Side-chain changes in a nanobody designed against a Clostridium kluyveri phage-related protein

Target, a phage-related protein from Clostridium kluyveri (possibly one domain of it): MSENTDMKQLGVEVELDRKRRLVFDLNALCDIEEKYESVDNAIKAVGKFGKGGMKDLRYMLWKGLSNEDEKLTEEDAGRLMDTPMLGVLTDKLLLALGISLPPKNESKNEETKGTDAAKK

Starting nanobody (VHH): EVQLQESGGGLVQAGGSLRLSCAASGSITNVILEGWYRQAPGKQREVVAVIDDDGDTNYVDSVKGRFTISRDNAKNTVYLQMNSLKPEDTAVYYCNVIYTRGSLRNEWGKGTLVTVSS

Predicted structure:
């Protein structure tokens, strides 16, 4: 059992062919922003769970699995998908996106401005 | 901080209708996606219906044609109209809002029980 404590705390477990971990690292987030122009757009695409086709779910699954398995292709990720699991997969992908985002999304950078106001 | 409160659940006979409401306490300004999820006893929570900030929607196949998600921005409330209810629709229903306020926020309601008797 190979453990990277930091990656386990950031990742989301998903049951596919085996137990795998979803982690959107910086490279994945950059690729996602290139494809969708923003993480917000990717969230909409994933959250609408296959509307317009399965390609968005396949792509996002691929990017989330690539941290653990760098040799996995997008087609390999597609082979791991199971249509009855789409709702569960969607939830796992959205959760992984939320916890993988940089501290700015969690760091309350705008609260620092609010803290400055409170000092006044 | 936004808090979500569901209402409108209850016991209904098969074939009946219910309308669920999800009211947000506080201002939500940068909504990305809102939705309804459900969790039946012994099962994982699953998506039922979603609506994005442009009003675009999607539904799980098992509820298409029977359920309608809608939003009333003036009331800061999301609805799920549930028609032609079946016993398999029995679950706790949760509303969910994904929005940004400096950072990404993912808020869940406490849930409302829907029981459909055969």
């Amino acid at each position: 059992m190979s453990e990277n404590t930091d990656m386990k705390q950031l990742g989301v477990e998903v049951e596919l062919d085996r137990k795998r971990r979803l982690v959107f690292d910086l490279n994945a987030l950059c690729d996602i922003e290139e494809k969708y122009e923003s993480v917000d757009n990717a969230i909409k695409a994933v959250g609408k769970f296959g509307k317009g086709g399965m390609k968005d779910l396949r792509y996002m699954l691929w990017k989330g699995l690539s941290n653990e398995d760098e040799k996995l292709t997008e087609e390999d990720a597609g082979r791991l998908m199971d249509t009855p699991m789409l709702g569960v997969l969607t939830d796992k992908l959205l959760l992984a996106l939320g916890i993988s985002l940089p501290p700015k999304n969690e760091s309350k950078n705008e609260e620092t401005k609010g803290t400055d106001a409170a000092k006044k | 901080e936004v808090q979500l409160q569901e209402s409108g659940g209850g016991l209904v006979q098969a074939g009946g209708s219910l309308r669920l409401s999800c009211a947000a306490s506080g201002s939500i300004t940068n909504v990305i996606l809102e939705g309804w999820y459900r969790q039946a006893p012994g099962k994982q929570r699953e998506v039922v219906a979603v609506i994005d900030d442009d009003g675009d929607t999607n539904y799980v196949d098992s509820v298409k044609g029977r359920f309608t998600i809608s939003r009333d921005n003036a009331k800061n409330t999301v609805y799920l109209q549930m028609n032609s209810l079946k016993p398999e629709d029995t679950a706790v229903y949760y509303c969910n809002v994904i929005y940004t306020r400096g950072s990404l926020r993912n808020e869940w309601g406490k849930g409302t029980l829907v029981t459909v008797s055969s």

Residues are numbered sequentially along each chain, not by an antibody scheme. All structures and effects on binding are a prediction model's estimates, and none was measured.

The site centred on a target helix bearing D40, I43, K44, G47 and K48, and took in the following loop (F49, K51) and a second helix (L94, G98). In the starting binder, I32 and L33 of CDR1 lay against the first helix, CDR2 aspartates paired with target lysines, and I98 and L104 of CDR3 met nonpolar residues. The starting design served as the first lead.

Round 1. S103T added a methyl group to a CDR3 serine that only grazed target K104. By the model's reckoning, the variant bound about as well as the current lead. The threonine made no lasting contact, although the pose shifted, bringing binder Q44 against target P84 and binder R45 into a salt bridge with target D91. The side chain probably lay too far out to matter, and the change was not kept.

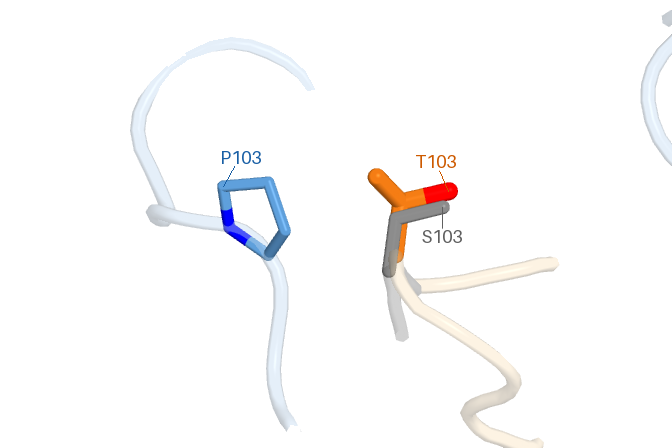
S103T near target P103, with the old binder laid onto the new pose; the old side chain is gray, the new one orange and target residues blue. In every panel, a dashed line is a polar contact in that particular model; the text follows the consensus of the predictions, so the two can differ.

Round 2. G102P replaced a CDR3 glycine that brushed target K104 and N105. The change was predicted to improve binding and was carried forward. The proline formed a backbone-to-backbone hydrogen bond with target K104. In a shifted pose, binder Q44 hydrogen-bonded to the backbone of target P84 and binder N106 rested on target L94, while binder D56 and T57 lost their polar links to the target lysines. Proline restricts the backbone far more than glycine, and may have held the loop in a shape suited to the new pairing.

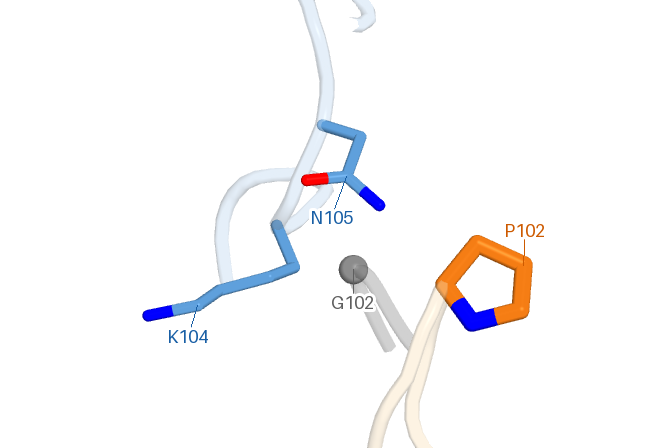
G102P with target K104 and N105, the old binder superposed on the new pose.

Round 3. T100R altered a CDR3 threonine in only faint contact with target D40 and K104. The model estimated that it boosted binding, and the variant became the current lead. The arginine made a salt bridge with target D40 and a hydrogen bond to the backbone of target P102. Elsewhere, binder D56 regained its salt bridge with target K48, binder I98 met target L94, and binder P102 lay against target P103. Arginine's long reach and broad, hydrogen-bonding tip probably let it engage the helix and the target loop together.

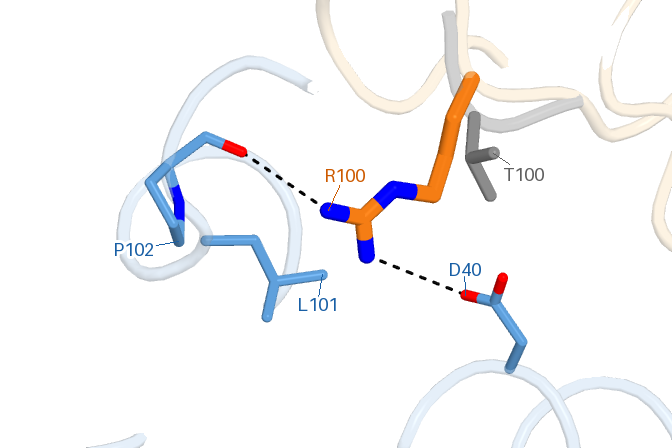
T100R with target D40, L101 and P102.

Round 4. D54E lengthened a CDR2 aspartate that lay just within reach of target K44. Placed in the current lead, it left predicted binding about where it was. The glutamate found no stable partner, so extra length apparently offered nothing at this edge of the site. D54 was retained.

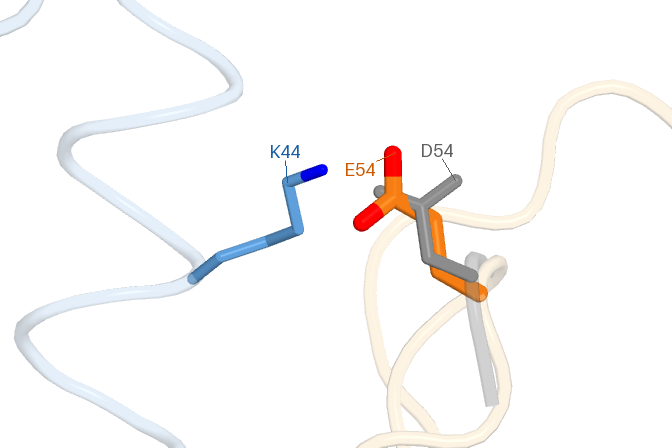
D54E beside target K44.

Round 5. R101S removed a CDR3 arginine that had no persistent contact with the target. The computed comparison with the current lead came out better, and the change was adopted. The serine merely brushed target N105, which does little to explain the gain. Removing an unpaired positive charge near a lysine-bearing target loop may have helped.

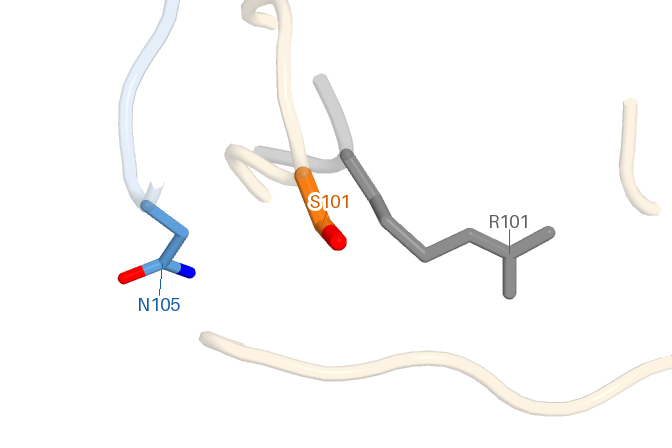
R101S beside target N105.

Round 6. V50G stripped the side chain from a CDR2 valine that rested on target K48. By the model's reckoning, the variant was a weaker binder than the current lead, and it was dropped. Glycine kept no contact with the target. It probably left a gap beside the lysine's hydrocarbon stem, and may also have loosened the binder's strand.

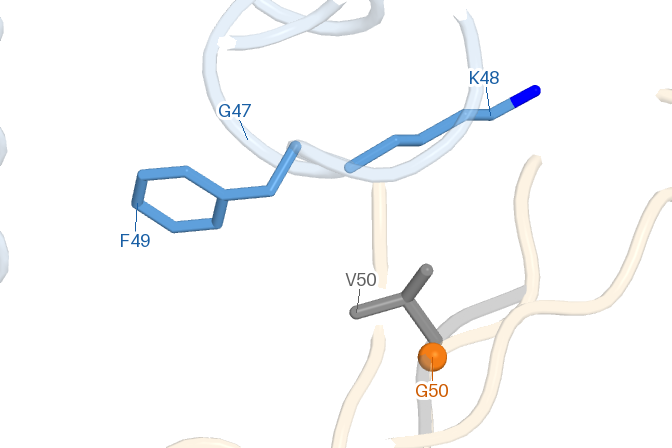
V50G with target G47, K48 and F49.

Round 7. L104V shortened a CDR3 leucine seated against target I43, L97 and G98. When introduced into the current lead, it severely impaired predicted binding and was rejected. Valine only skimmed target I43 and L101. Binder R100 lost its hold on target L101 and P102, and binder R45 its salt bridge with target D91. Leucine's reach into the nonpolar patch between the helices seemed to support the surrounding contacts too.

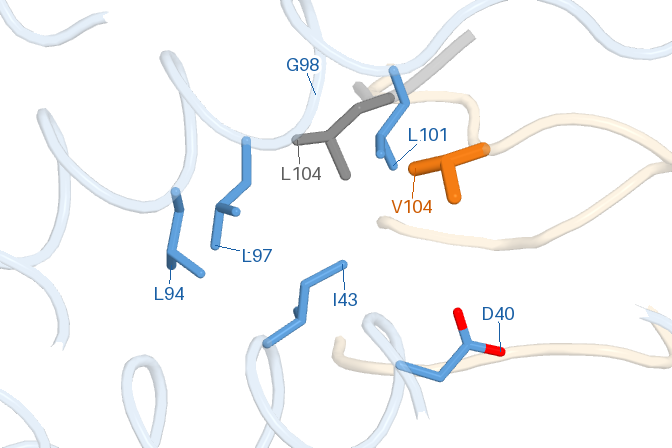
L104V among target I43, L97, G98 and L101.

Round 8. D53S neutralized a CDR2 aspartate that formed a salt bridge with target K44. The model estimated that this diminished binding, so D53 stayed. Serine still hydrogen-bonded to the lysine, suggesting that a neutral partner could not replace the charge attraction.

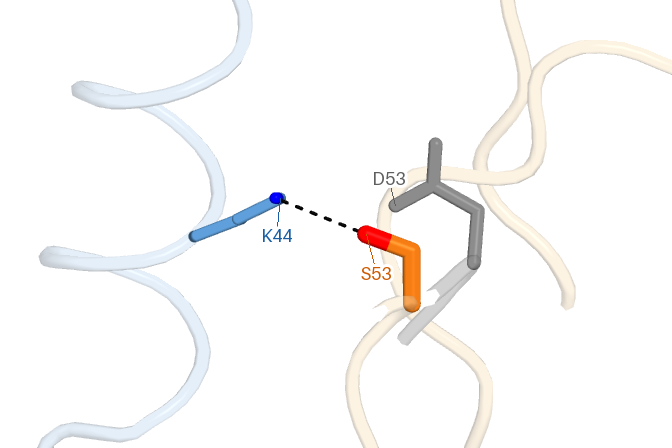
D53S facing target K44.

Round 9. L104I exchanged the leucine on target I43, L97 and G98 for its isomer. The change shifted predicted binding unfavorably and was discarded. Of those partners, isoleucine kept only I43. The pose moved, bringing binder framework residues Y37, Q44 and E46 against target D91, V88 and G87, respectively, but binder R100 let go of target L101 and P102, and binder D54 lost a salt bridge that it made with target K44 in the current lead. Like valine, isoleucine branches next to the backbone, so shape probably mattered here as well as size.

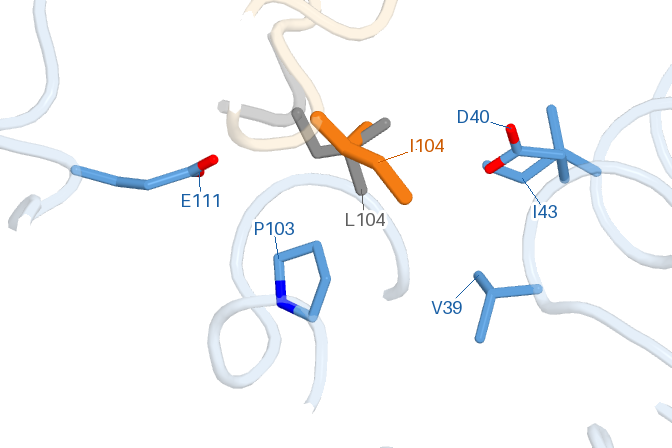
L104I with target D40, I43 and P103, the old binder superposed on the new pose.

Round 10. D52N took the charge from a CDR2 aspartate that lay against target K44 and K48 and formed a salt bridge with the latter. The variant was computed to be roughly equivalent to the current lead and was not kept. Asparagine touched only K44, and in a shifted pose binder V50, D56 and N58 also lost contacts with target K48. New packing of binder L33 on target I43 and L94, and of binder Y37 on target D91, may have compensated.

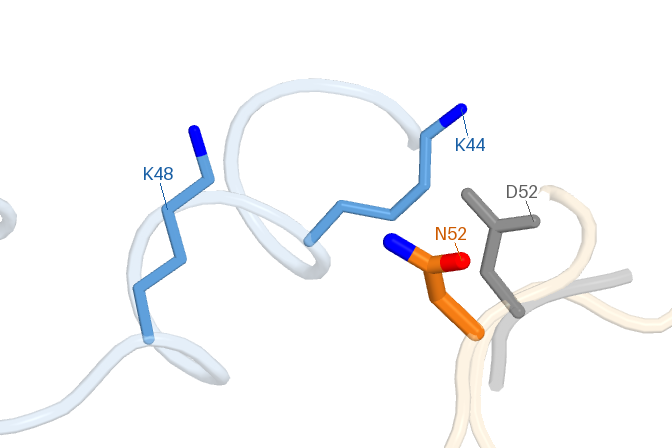
D52N with target K44 and K48.

Round 11. I32V trimmed one carbon from a CDR1 isoleucine lying across target D40, I43 and K44. By the model's reckoning, the variant was a much weaker binder than the current lead, and I32 was retained. Valine touched the same residues, so the contacts did not account for the loss. A looser fit against the helix was one possible cause.

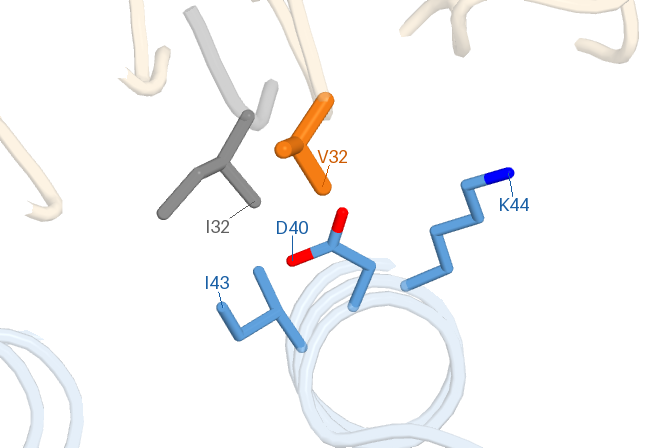
I32V against target D40, I43 and K44.

Round 12. R100H replaced the arginine that paired with target D40, lay along target L101 and the like-charged K104, and hydrogen-bonded to the backbone of target P102. The change had no clear effect on predicted binding and was not adopted. Histidine hydrogen-bonded to D40 and still rested on K104. It thus continued to span helix and loop, and less charge repulsion from K104 may have offset the lost contacts.

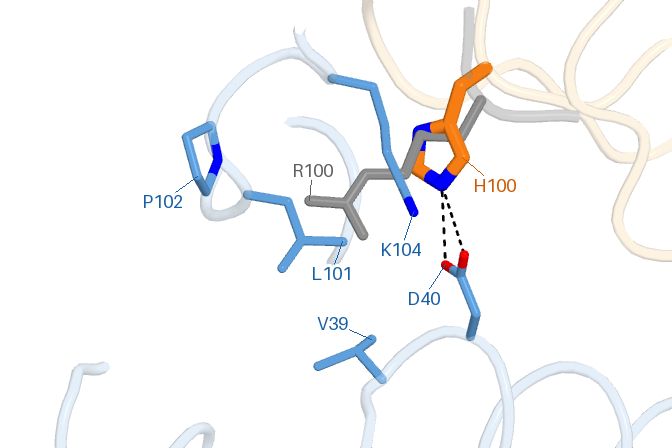
R100H with target D40, L101, P102 and K104.

Round 13. S103K put a long, charged side chain in place of the serine, which by now grazed target P103. The model estimated that binding was essentially unchanged, and the serine stayed. Lysine lay against target P103 and hydrogen-bonded to the backbone of target G98 and L101. The cost of ordering and partly dehydrating a flexible side chain may have cancelled these gains.

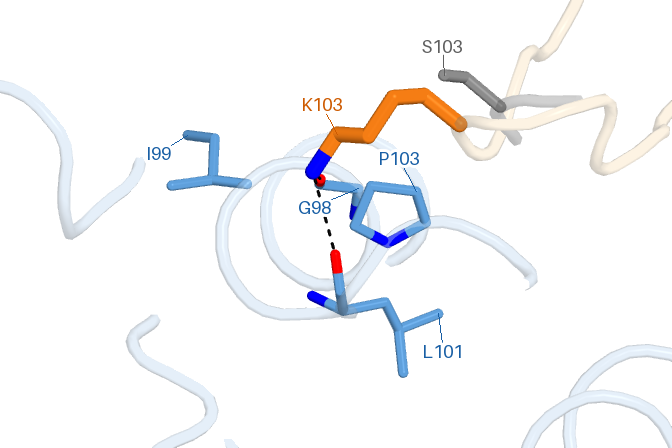
S103K with target G98, L101 and P103.

Round 14. R100P substituted proline for the arginine linking target D40 to target residues L101, P102 and K104. Placed in the current lead, it lowered predicted binding and was set aside. Proline scarcely reached D40. The pose shifted toward the framework contacts seen in round 9, while binder P102 lost its backbone bond to target K104, binder L104 left target L97, and binder N106 lost a hydrogen bond to target D91. A short side chain unable to span the gap probably left CDR3 less well seated.

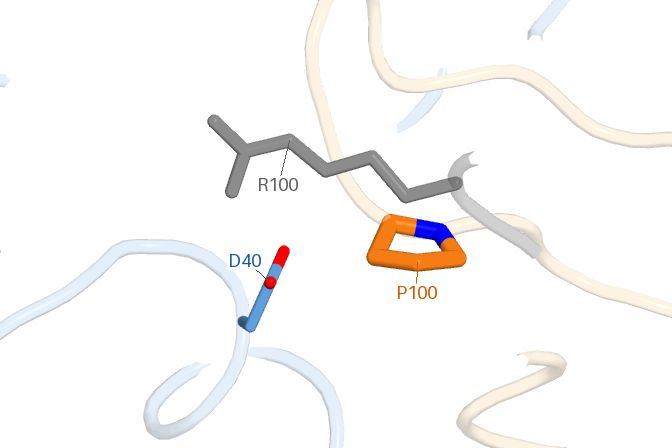
R100P near target D40, the old binder superposed on the new pose.

Round 15. V50H placed a larger, polar ring where valine rested on target K48. The computed result was about equal to the current lead, which was retained. Histidine lay against target G47 and hydrogen-bonded to its backbone. As the pose moved, binder D52 and N58 lost contacts with target K48, while binder L33, Y37 and Q44 gained packing on target I43, D91 and V88, respectively. Taken with V50G, this suggested that the position needed a side chain, though not specifically valine.

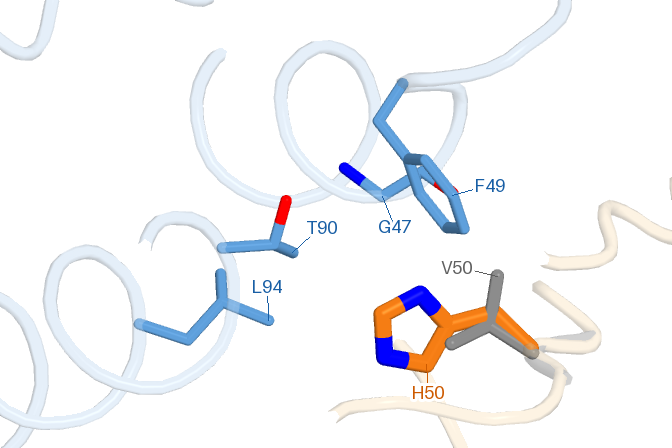
V50H with target G47, F49 and L94, the old binder superposed on the new pose.

Round 16. Y59A removed the ring of a CDR2 tyrosine that had no lasting contact with the target. It made little difference to predicted binding and was not kept. Alanine barely reached target F49, consistent with a position outside the working interface.

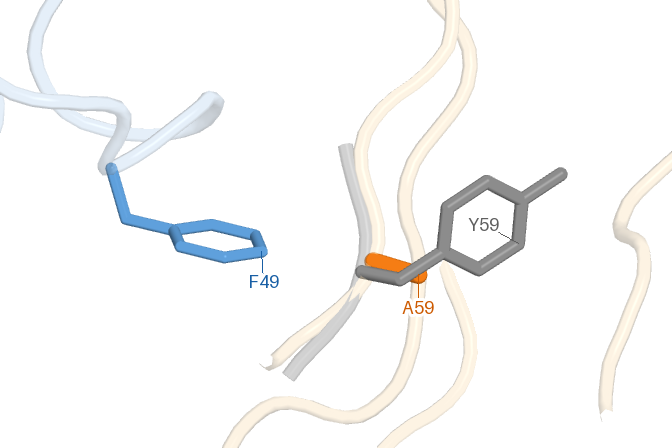
Y59A near target F49.

Round 17. L33F enlarged a CDR1 leucine that sat on target G47. The model estimated that binding fell sharply, and the change was rejected. Phenylalanine touched target I43 and K44 as well as G47, so the broader contact did not explain the result. Glycine lets a partner approach the helix closely, and a rigid ring may have been too bulky for that approach.

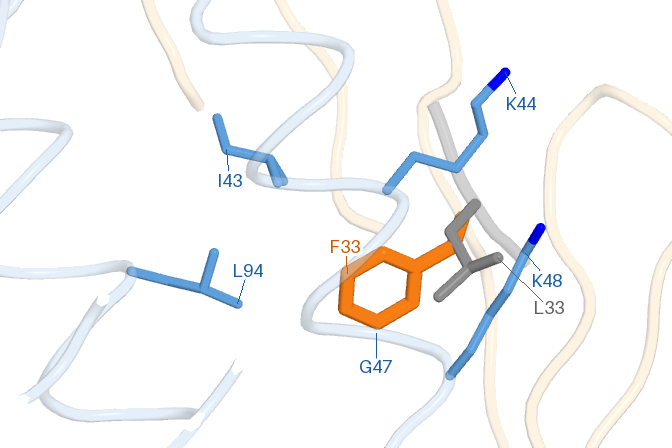
L33F with target I43, K44 and G47.

Round 18. R100K kept the positive charge of the arginine that bridged target D40 and the L101–K104 stretch. In the current lead, it shifted predicted binding strongly for the worse and was discarded. Lysine preserved the salt bridge with D40 but none of the loop contacts, and binder P102 lost its backbone bond to target K104. Since histidine was tolerated, a flat group touching both helix and loop seemed to matter more than charge. The contacts did not show why lysine cost more than proline.

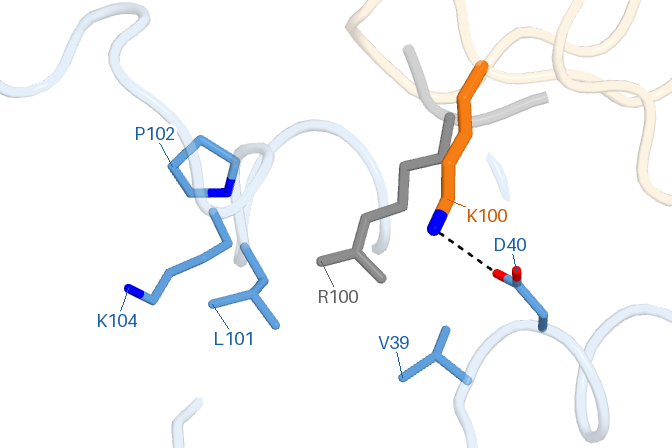
R100K with target D40, L101, P102 and K104.

The best design overall carried T100R+R101S+G102P, all in CDR3. It was predicted to bind far better than the starting nanobody, and its interface was modelled with confidence.

Final sequence: EVQLQESGGGLVQAGGSLRLSCAASGSITNVILEGWYRQAPGKQREVVAVIDDDGDTNYVDSVKGRFTISRDNAKNTVYLQMNSLKPEDTAVYYCNVIYRSPSLRNEWGKGTLVTVSS

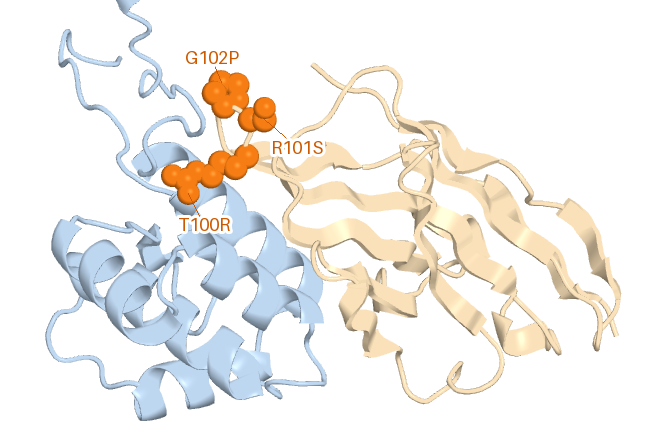
The whole final complex, with the target pale blue, the binder pale orange and the side chains that differ from the start as orange spheres.

The predictions favored a binder with closely fitted nonpolar side chains on the target's helices: I32 across target D40, I43 and K44, L33 over target G47, and L104 against target I43, L97 and G98. Binder position 53 did better with a negative charge facing target K44, and position 50 with a side chain, valine or histidine, near target G47 and K48. In CDR3, the model favored arginine or histidine at 100 to span target D40 and K104, serine over arginine at 101, and proline at 102 for backbone pairing with target K104. Binder positions 52, 54, 59 and 103 tolerated the changes tried. The predictions argued against shortening I32, an aromatic ring at 33, glycine at 50, serine at 53, lysine or proline at 100, and valine or isoleucine at 104.